Substitutions in an antibody Fv modelled against a bacterial glutaredoxin family protein

The surface covered by the binder consisted of one helix of the target, the loop leading into it and a few residues from nearby strand and loop segments. It was largely polar and rich in arginine, with some exposed hydrophobic side chains. The target was a bacterial glutaredoxin family protein, or possibly one domain of it, and the binder was an antibody Fv. All structures and binding effects described here were computed rather than measured, and they may be mistaken.

Target sequence: MPDAVIVYSQEGCPPCGAVKEYLTRRGVPFVVKDIGRDVSARNEFLRKGFRGTPVVLVGDEAIVGFDRARIDRALLRQPRGEQAKTPVDIVW

Starting design: VH: QVQLQQSAAELARPGASVKMSCKASGYTFTDNNFHWVKQRPGQGLEWIGYIFPDLGIIEYNQNFKDKTTLTADKSSSTAYMQLNSLTSEDSAVYYCARDKGEITAAYWGQGTLVTVSA VL: DIVLTQSPASLAVSLGQRATISCRASESLNSGSDKYLNWFQQTPGQPPKLLIYGASKLQSGVPARFSGSGSGTDFSLNIHPMEEDDTAMYFCQQSKIMPLTFGGGTKLEIK

Predicted complex (target, then binder):
Amino acid sequence: MPDAVIVYSQEGCPPCGAVKEYLTRRGVPFVVKDIGRDVSARNEFLRKGFRGTPVVLVGDEAIVGFDRARIDRALLRQPRGEQAKTPVDIVW
Amino acid sequence: QVQLQQSAAELARPGASVKMSCKASGYTFTDNNFHWVKQRPGQGLEWIGYIFPDLGIIEYNQNFKDKTTLTADKSSSTAYMQLNSLTSEDSAVYYCARDKGEITAAYWGQGTLVTVSA
Amino acid sequence: DIVLTQSPASLAVSLGQRATISCRASESLNSGSDKYLNWFQQTPGQPPKLLIYGASKLQSGVPARFSGSGSGTDFSLNIHPMEEDDTAMYFCQQSKIMPLTFGGGTKLEIK
């Protein structure tokens, strides 16, 4: 199953807003985790070793800041579940 | 072992400001955040806000947003709270507290008594 | 803001008997398998002291006669057997989302 895109965010963070707007325009579903107000989100963020917002989590890839190229590349690599067994995929 | 030492009691007049401190000692591997809590005599506990400088976070209870200013000095492990435009409603004990892992406000200072009298 | 309602406001319990204090939250304190409800004890002239965290986890150095239970919006602190040192105010606190909030307190004393 594809994991939801997670955006770790906080108040007073202009690039956090830019990330959310970009993902919205792309039609990418995402979950916002507010690390200032939500204690479980803060603890999760710190446990993962993150130290500043935004962080865009796409599967296992963490993208620090608004890095459009990395976000786009990570979205293309998300598993779809439908290509696992075809020999054509292996030709690459 | 974490210890929180708060500054001495304050006696102030209405309209004045006071600034109190909370110094953490005994190192730990966790956070540099400080919570502030108000307790009026014979009343319950009211969360004022917290500051977490490593993450650039300052969060206020909206009831205290215009009353208080939170600051911190990471090099001395000291947090500060300033109370402005004092009234008799501000007469209380003010505690600082720190998190312990997932537990918020787990360690508490001894409190700073503020008395506002005309 | 999450409102915590404690009951009773005061309670008198005989030595050796069971004391039960309730805390009801205005919304669920669960997040995943975690429960964001803590219990504190406060004696006069002292700061609050943590007893129970995560609804049911006993803080180090706290006697085993203290226990916590509950989930969602309904939580309880249980003290059994009641001892003289347990005379204090007891507060629940939610730590799920800022602003942190406390229950109104329960005064517990020996009958």

Binder residues carry the prefix H: for the heavy chain or L: for the light chain, and target residues have no prefix. Numbering runs sequentially along each chain and does not follow an antibody numbering scheme.

In the starting model, CDR-H2 lay across the target's I35 and G36 and reached Q10, R42, L46 and R51. CDR-H3 met the helix at V39 and R42, CDR-L1 covered V39 and S40, and CDR-L3 ran alongside R37 and V39. Each trial made one substitution in the baseline, meaning the best design up to that point, and was compared with it.

Trial 1 introduced L:I97Y in CDR-L3, which was predicted to impair binding severely. The isoleucine had rested against R37, between two binder residues that hydrogen-bonded to the target's backbone. With tyrosine, the complex could not be modelled with confidence, so no new contacts could be assigned. A large, rigid ring may have been hard to fit where the two backbones approached so closely.

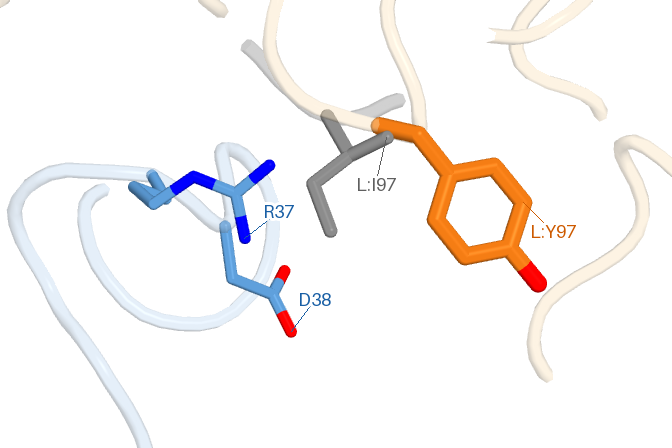
L:I97Y near R37 and D38, with the variant overlaid on the baseline pose, the old side chain in gray, the new one in orange and target residues in blue. The close-ups each come from a single predicted structure, whose polar contacts are dashed; some don't hold up in repeat predictions, and the text doesn't count them.

Trial 2 tested L:K96H at the adjacent position, and the variant scored far below the baseline. The lysine had formed a backbone-to-backbone hydrogen bond with V39, whereas the histidine variant had no reliable binding geometry. Histidine has the same backbone groups, so the old contact did not directly explain the loss. The side chain may have mattered for the shape of the loop.

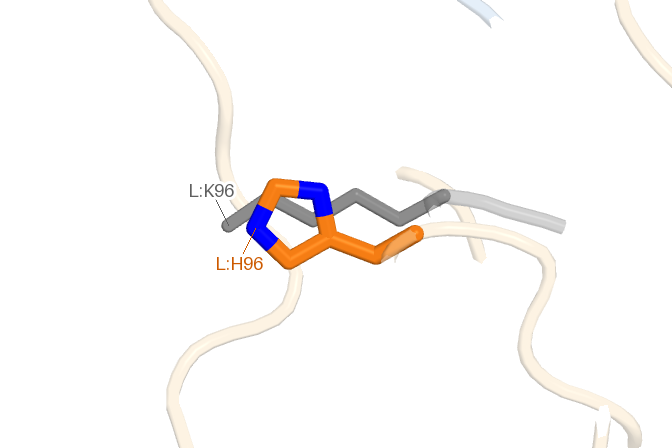
L:K96H overlaid on the baseline pose, with no target residue near enough to be shown.

In trial 3, H:D99A in CDR-H3 gave what was expected to be a weaker binder. The aspartate had formed a salt bridge with R42 on the target helix, and alanine made no persistent contact with the target. H:Y50 and H:L55 gained contacts with R42, but these apparently did not make up for the missing charge partner. The starting design remained the baseline.

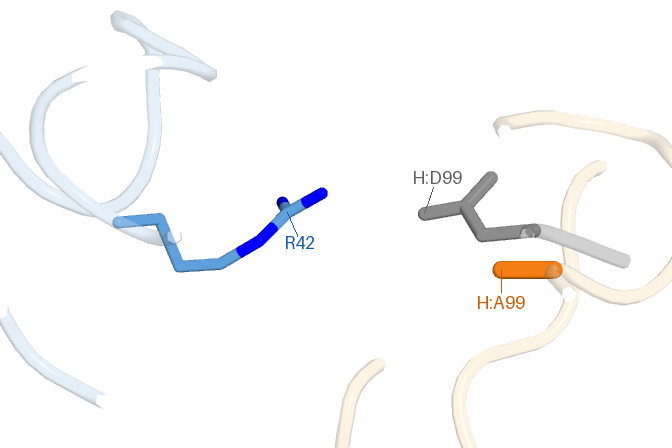
H:D99A and the target's R42.

With H:I57E in trial 4, the modelled interaction became much weaker. This CDR-H2 isoleucine had lain against I35 and G36, and the glutamate variant could not be placed reliably on the target. An aliphatic side chain and a glycine offer a carboxylate no charge partner, so the substitution probably exchanged a close nonpolar fit for a poorly satisfied charge.

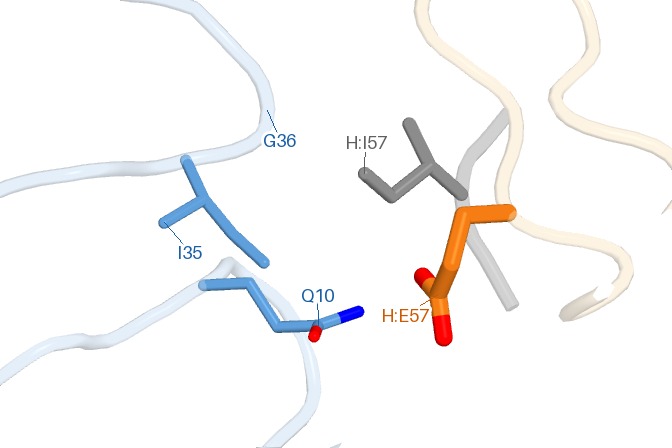
H:I57E overlaid on the baseline pose, beside Q10, I35 and G36.

Trial 5 made L:S31I in CDR-L1 and scored well below the baseline, by a wide margin. The serine had hydrogen-bonded to S40 near the start of the target helix. The variant's pose was too uncertain to interpret, but isoleucine lacks a hydroxyl and is considerably larger. Both properties seemed ill suited to this polar spot.

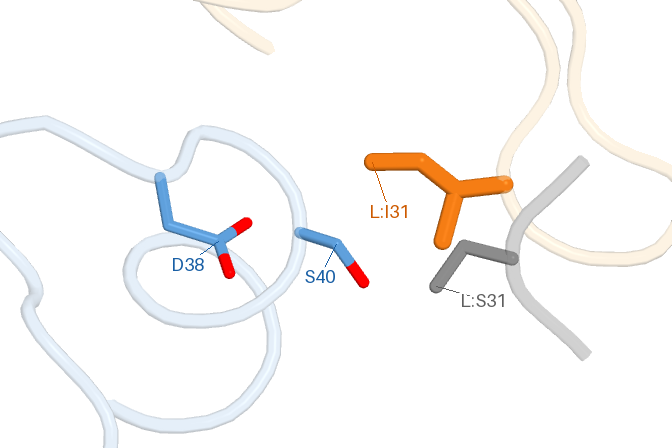
L:S31I with the target's D38 and S40.

In trial 6, H:E59N in CDR-H2 was predicted to impair binding greatly. The glutamate had touched G36 while sitting close to the like charge of the target's D34. Asparagine would remove that repulsion, yet no dependable complex was obtained. The contacts left this unexplained, although the glutamate's length, or its attraction to an arginine-rich surface, may have outweighed one unfavorable neighbor.

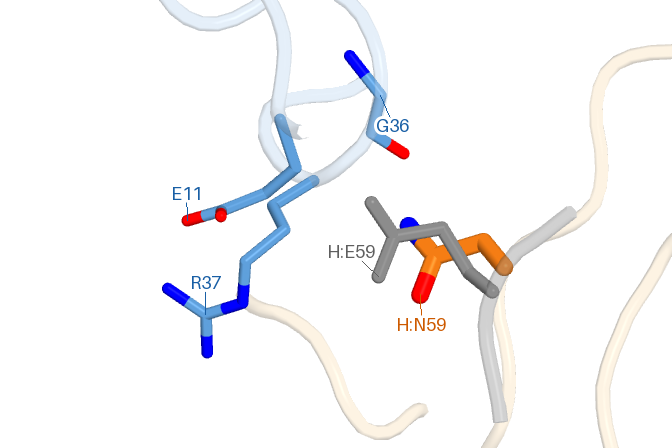
H:E59N overlaid on the baseline pose, near E11, G36 and R37.

Trial 7 introduced L:S95A in CDR-L3, which was predicted to improve binding. Serine and alanine each only grazed V39, so direct contact did not account for the gain. Removing the hydroxyl may have helped the loop settle into a shape suited to the target. L:S95A was carried forward in the new baseline.

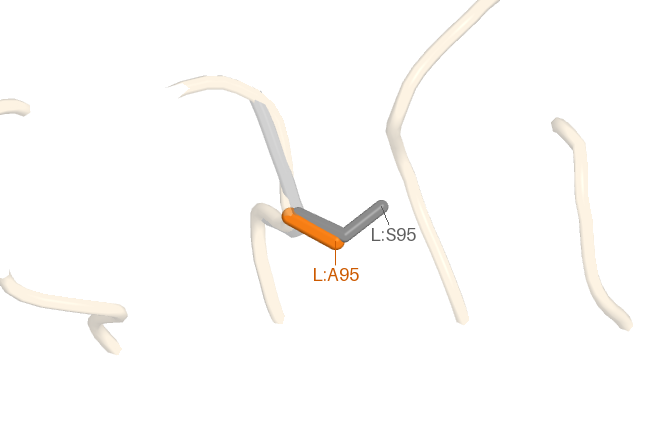
L:S95A, with no target residue near enough to be shown.

In trial 8, H:E102T in CDR-H3 yielded a design expected to be a much weaker binder. In the current baseline, the glutamate lay against N43 and formed a salt bridge with R47. Threonine kept only marginal contact with N43 and none with R47. A short, neutral side chain presumably lacked both the reach and the charge to engage this part of the helix.

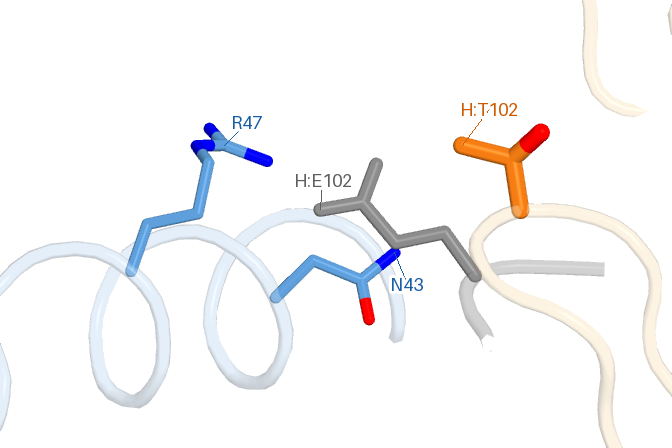
H:E102T with the target's N43 and R47.

Trial 9 tested L:I97F, and the modelled interaction weakened sharply. The isoleucine now contacted both R37 and D38, while phenylalanine left the placement of the Fv unresolved. Because tyrosine had behaved similarly, its hydroxyl was unlikely to have been the main problem. The bulk and shape of the aromatic ring were a more plausible common cause.

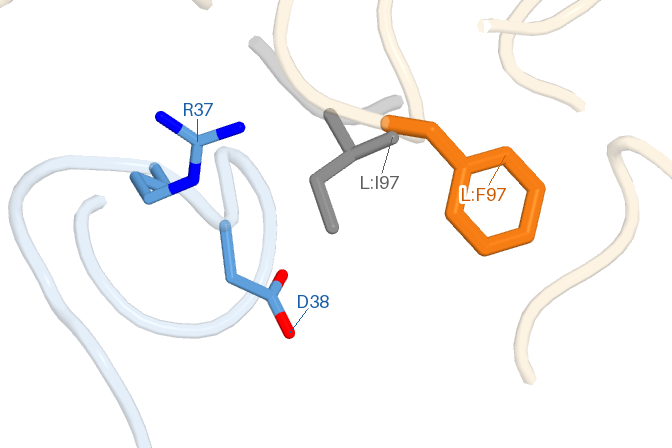
L:I97F overlaid on the baseline pose, beside R37 and D38.

The H:I57L variant of trial 10 scored far below the baseline. Leucine retained the contacts with I35 and G36 and added one with Q10, and H:L55 gained a contact with R42. These additions gave no explanation for the decline. Taken with the glutamate result, it suggested that hydrophobicity was not enough and that the position depended on the beta-branched shape of isoleucine, which both replacements lacked.

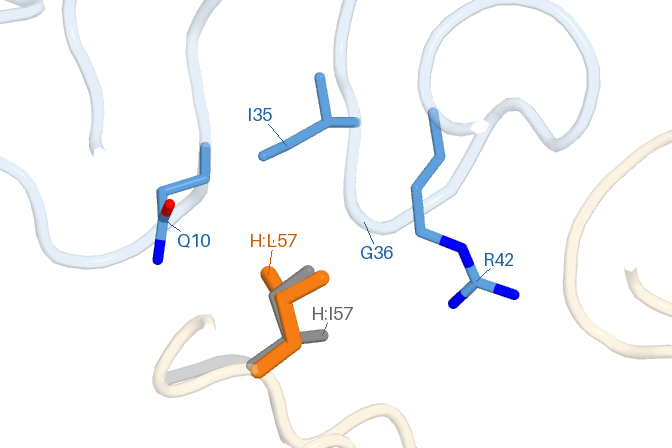
H:I57L among Q10, I35, G36 and R42.

Trial 11 placed H:D54Y in CDR-H2, with a large predicted impairment of binding. The aspartate had been in only faint contact with R51, and tyrosine merely brushed L46 and R51. The ring therefore found no substantial surface to cover. Loss of a negative charge near R51, or a change in the loop's conformation, could have been responsible, but the contacts did not settle the matter.

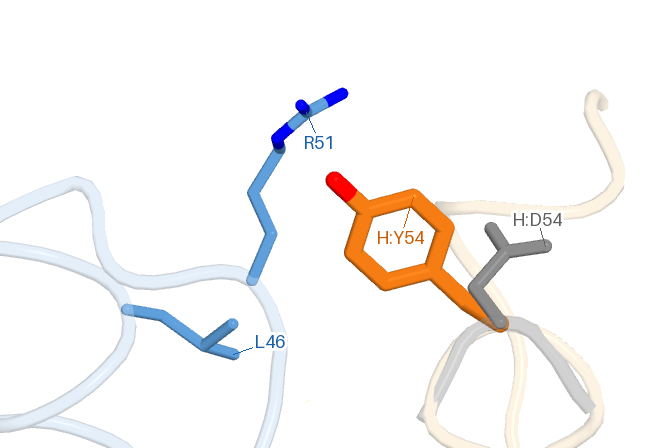
H:D54Y near the target's L46 and R51.

With H:K100S in CDR-H3, trial 12 produced what was expected to be a stronger binder. Neither lysine nor serine made a lasting contact with the target. Elsewhere, however, L:D34 in CDR-L1 gained a salt bridge with R47, and H:L55 gained a contact with R42. The effect thus appeared indirect: removing a long, positive side chain may have let the binder's acidic residues pair more readily with the target's arginines. H:K100S joined L:S95A in the baseline.

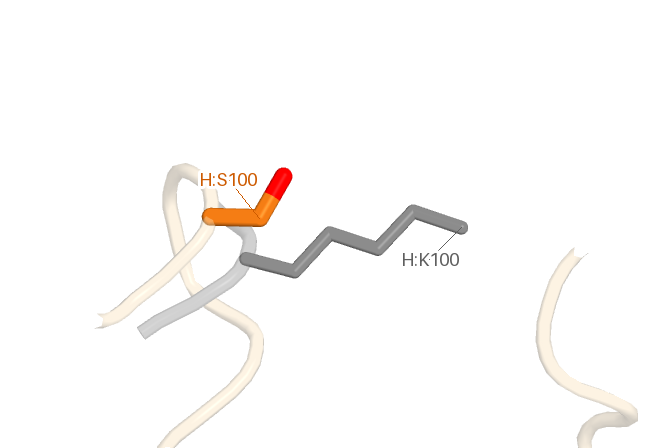
H:K100S, with no target residue near enough to be shown.

In trial 13, H:L55D in CDR-H2 made the modelled interaction far weaker. The leucine had contacted R42, L46 and R51 while its backbone hydrogen-bonded to Q10. The aspartate variant gave no trustworthy pose. Despite the two nearby arginines, this site probably called for a nonpolar side chain, which could cover L46 and lie along the aliphatic portions of the arginines.

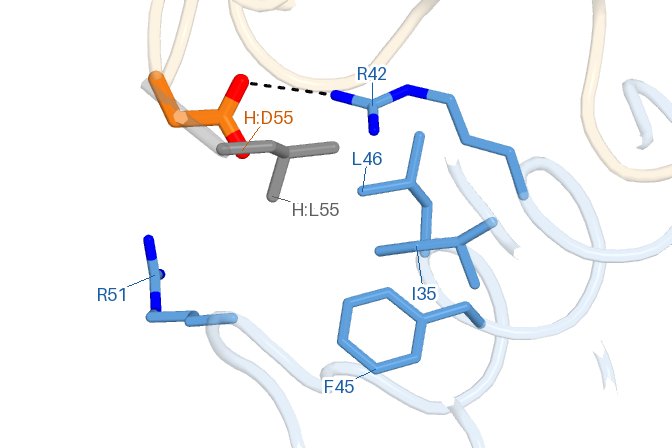
H:L55D with I35, R42, F45, L46 and R51.

Trial 14 introduced H:N33K in CDR-H1 and was predicted to impair binding heavily. The asparagine had only skimmed R42, whereas lysine lay against it, bringing two positive groups together. H:L55 lost its contacts with R42 and L46 and gained one with F45, and the backbone hydrogen bond from H:G56 to Q10 disappeared. The added charge and bulk seemed to have displaced CDR-H2.

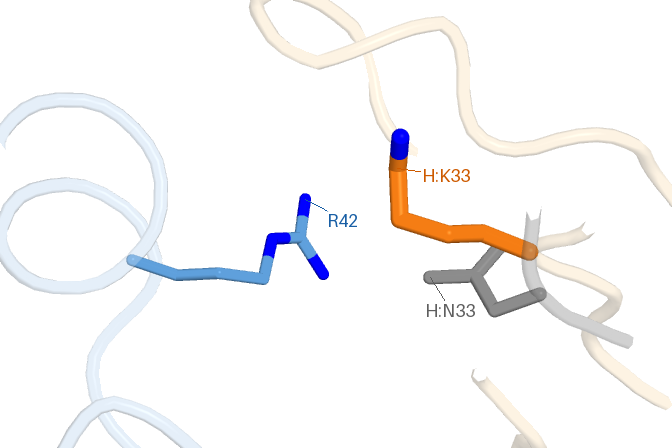
H:N33K and the target's R42.

In trial 15, the H:E102S variant scored far below the baseline. The glutamate had supplied the contact with N43 and a salt bridge with R47, and with serine no confident arrangement of the complex emerged. As with threonine, a small hydroxyl side chain apparently could not stand in for a long acidic one, even though this baseline also had L:D34 paired with R47.

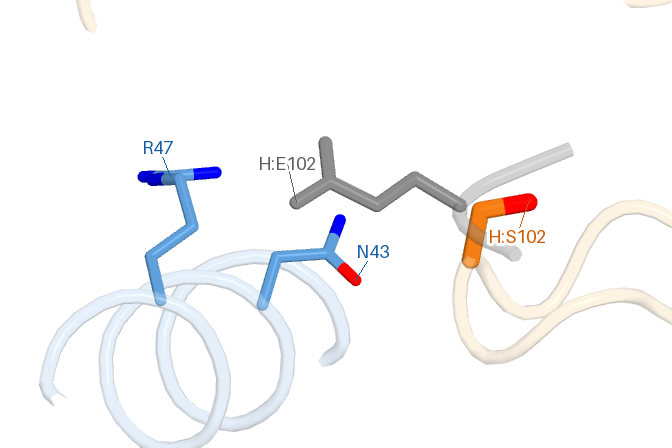
H:E102S with the target's N43 and R47.

The best design overall was that of trial 12, carrying L:S95A and H:K100S. It scored far above the starting design, and its interface was predicted with confidence.

Final design: VH: QVQLQQSAAELARPGASVKMSCKASGYTFTDNNFHWVKQRPGQGLEWIGYIFPDLGIIEYNQNFKDKTTLTADKSSSTAYMQLNSLTSEDSAVYYCARDSGEITAAYWGQGTLVTVSA VL: DIVLTQSPASLAVSLGQRATISCRASESLNSGSDKYLNWFQQTPGQPPKLLIYGASKLQSGVPARFSGSGSGTDFSLNIHPMEEDDTAMYFCQQAKIMPLTFGGGTKLEIK

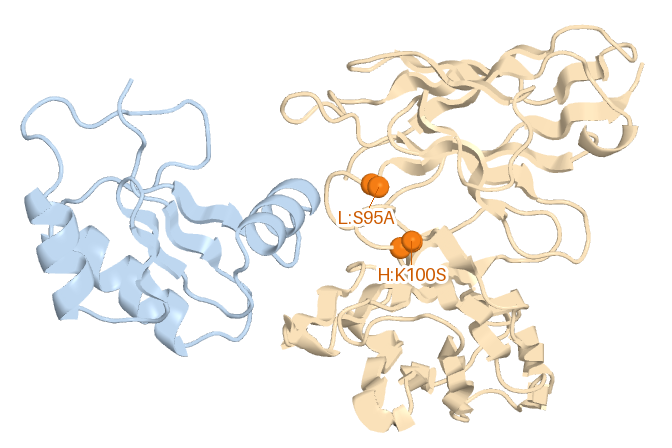
The whole final complex, with the target in pale blue, the binder in pale orange and the side chains that differ from the start as orange spheres.

The predictions favored a binder that met the arginines of the target helix with acidic side chains: H:D99 for R42, and the longer H:E102, accompanied by L:D34, for R47. They favored nonpolar side chains of particular shapes beside them, with leucine at H:55 over L46 and isoleucine at H:57 over I35 and G36. A small hydroxyl at L:31 suited S40. Hydrogen bonds involving the backbone completed the modelled interface, linking H:L55 and H:G56 to Q10, H:Y50 to G36, L:K96 to V39 and L:M98 to R37.

The predictions disfavored aromatic rings at L:97, acidic residues at H:55 or H:57, and a lysine at H:33 next to R42. They also favored keeping H:D54, H:E59 and L:K96, for reasons the contacts left unclear, although only one alternative was tried at each. Predicted binding improved where the direct contacts were left in place and smaller, neutral side chains were used just outside them, namely alanine at L:95 and serine at H:100.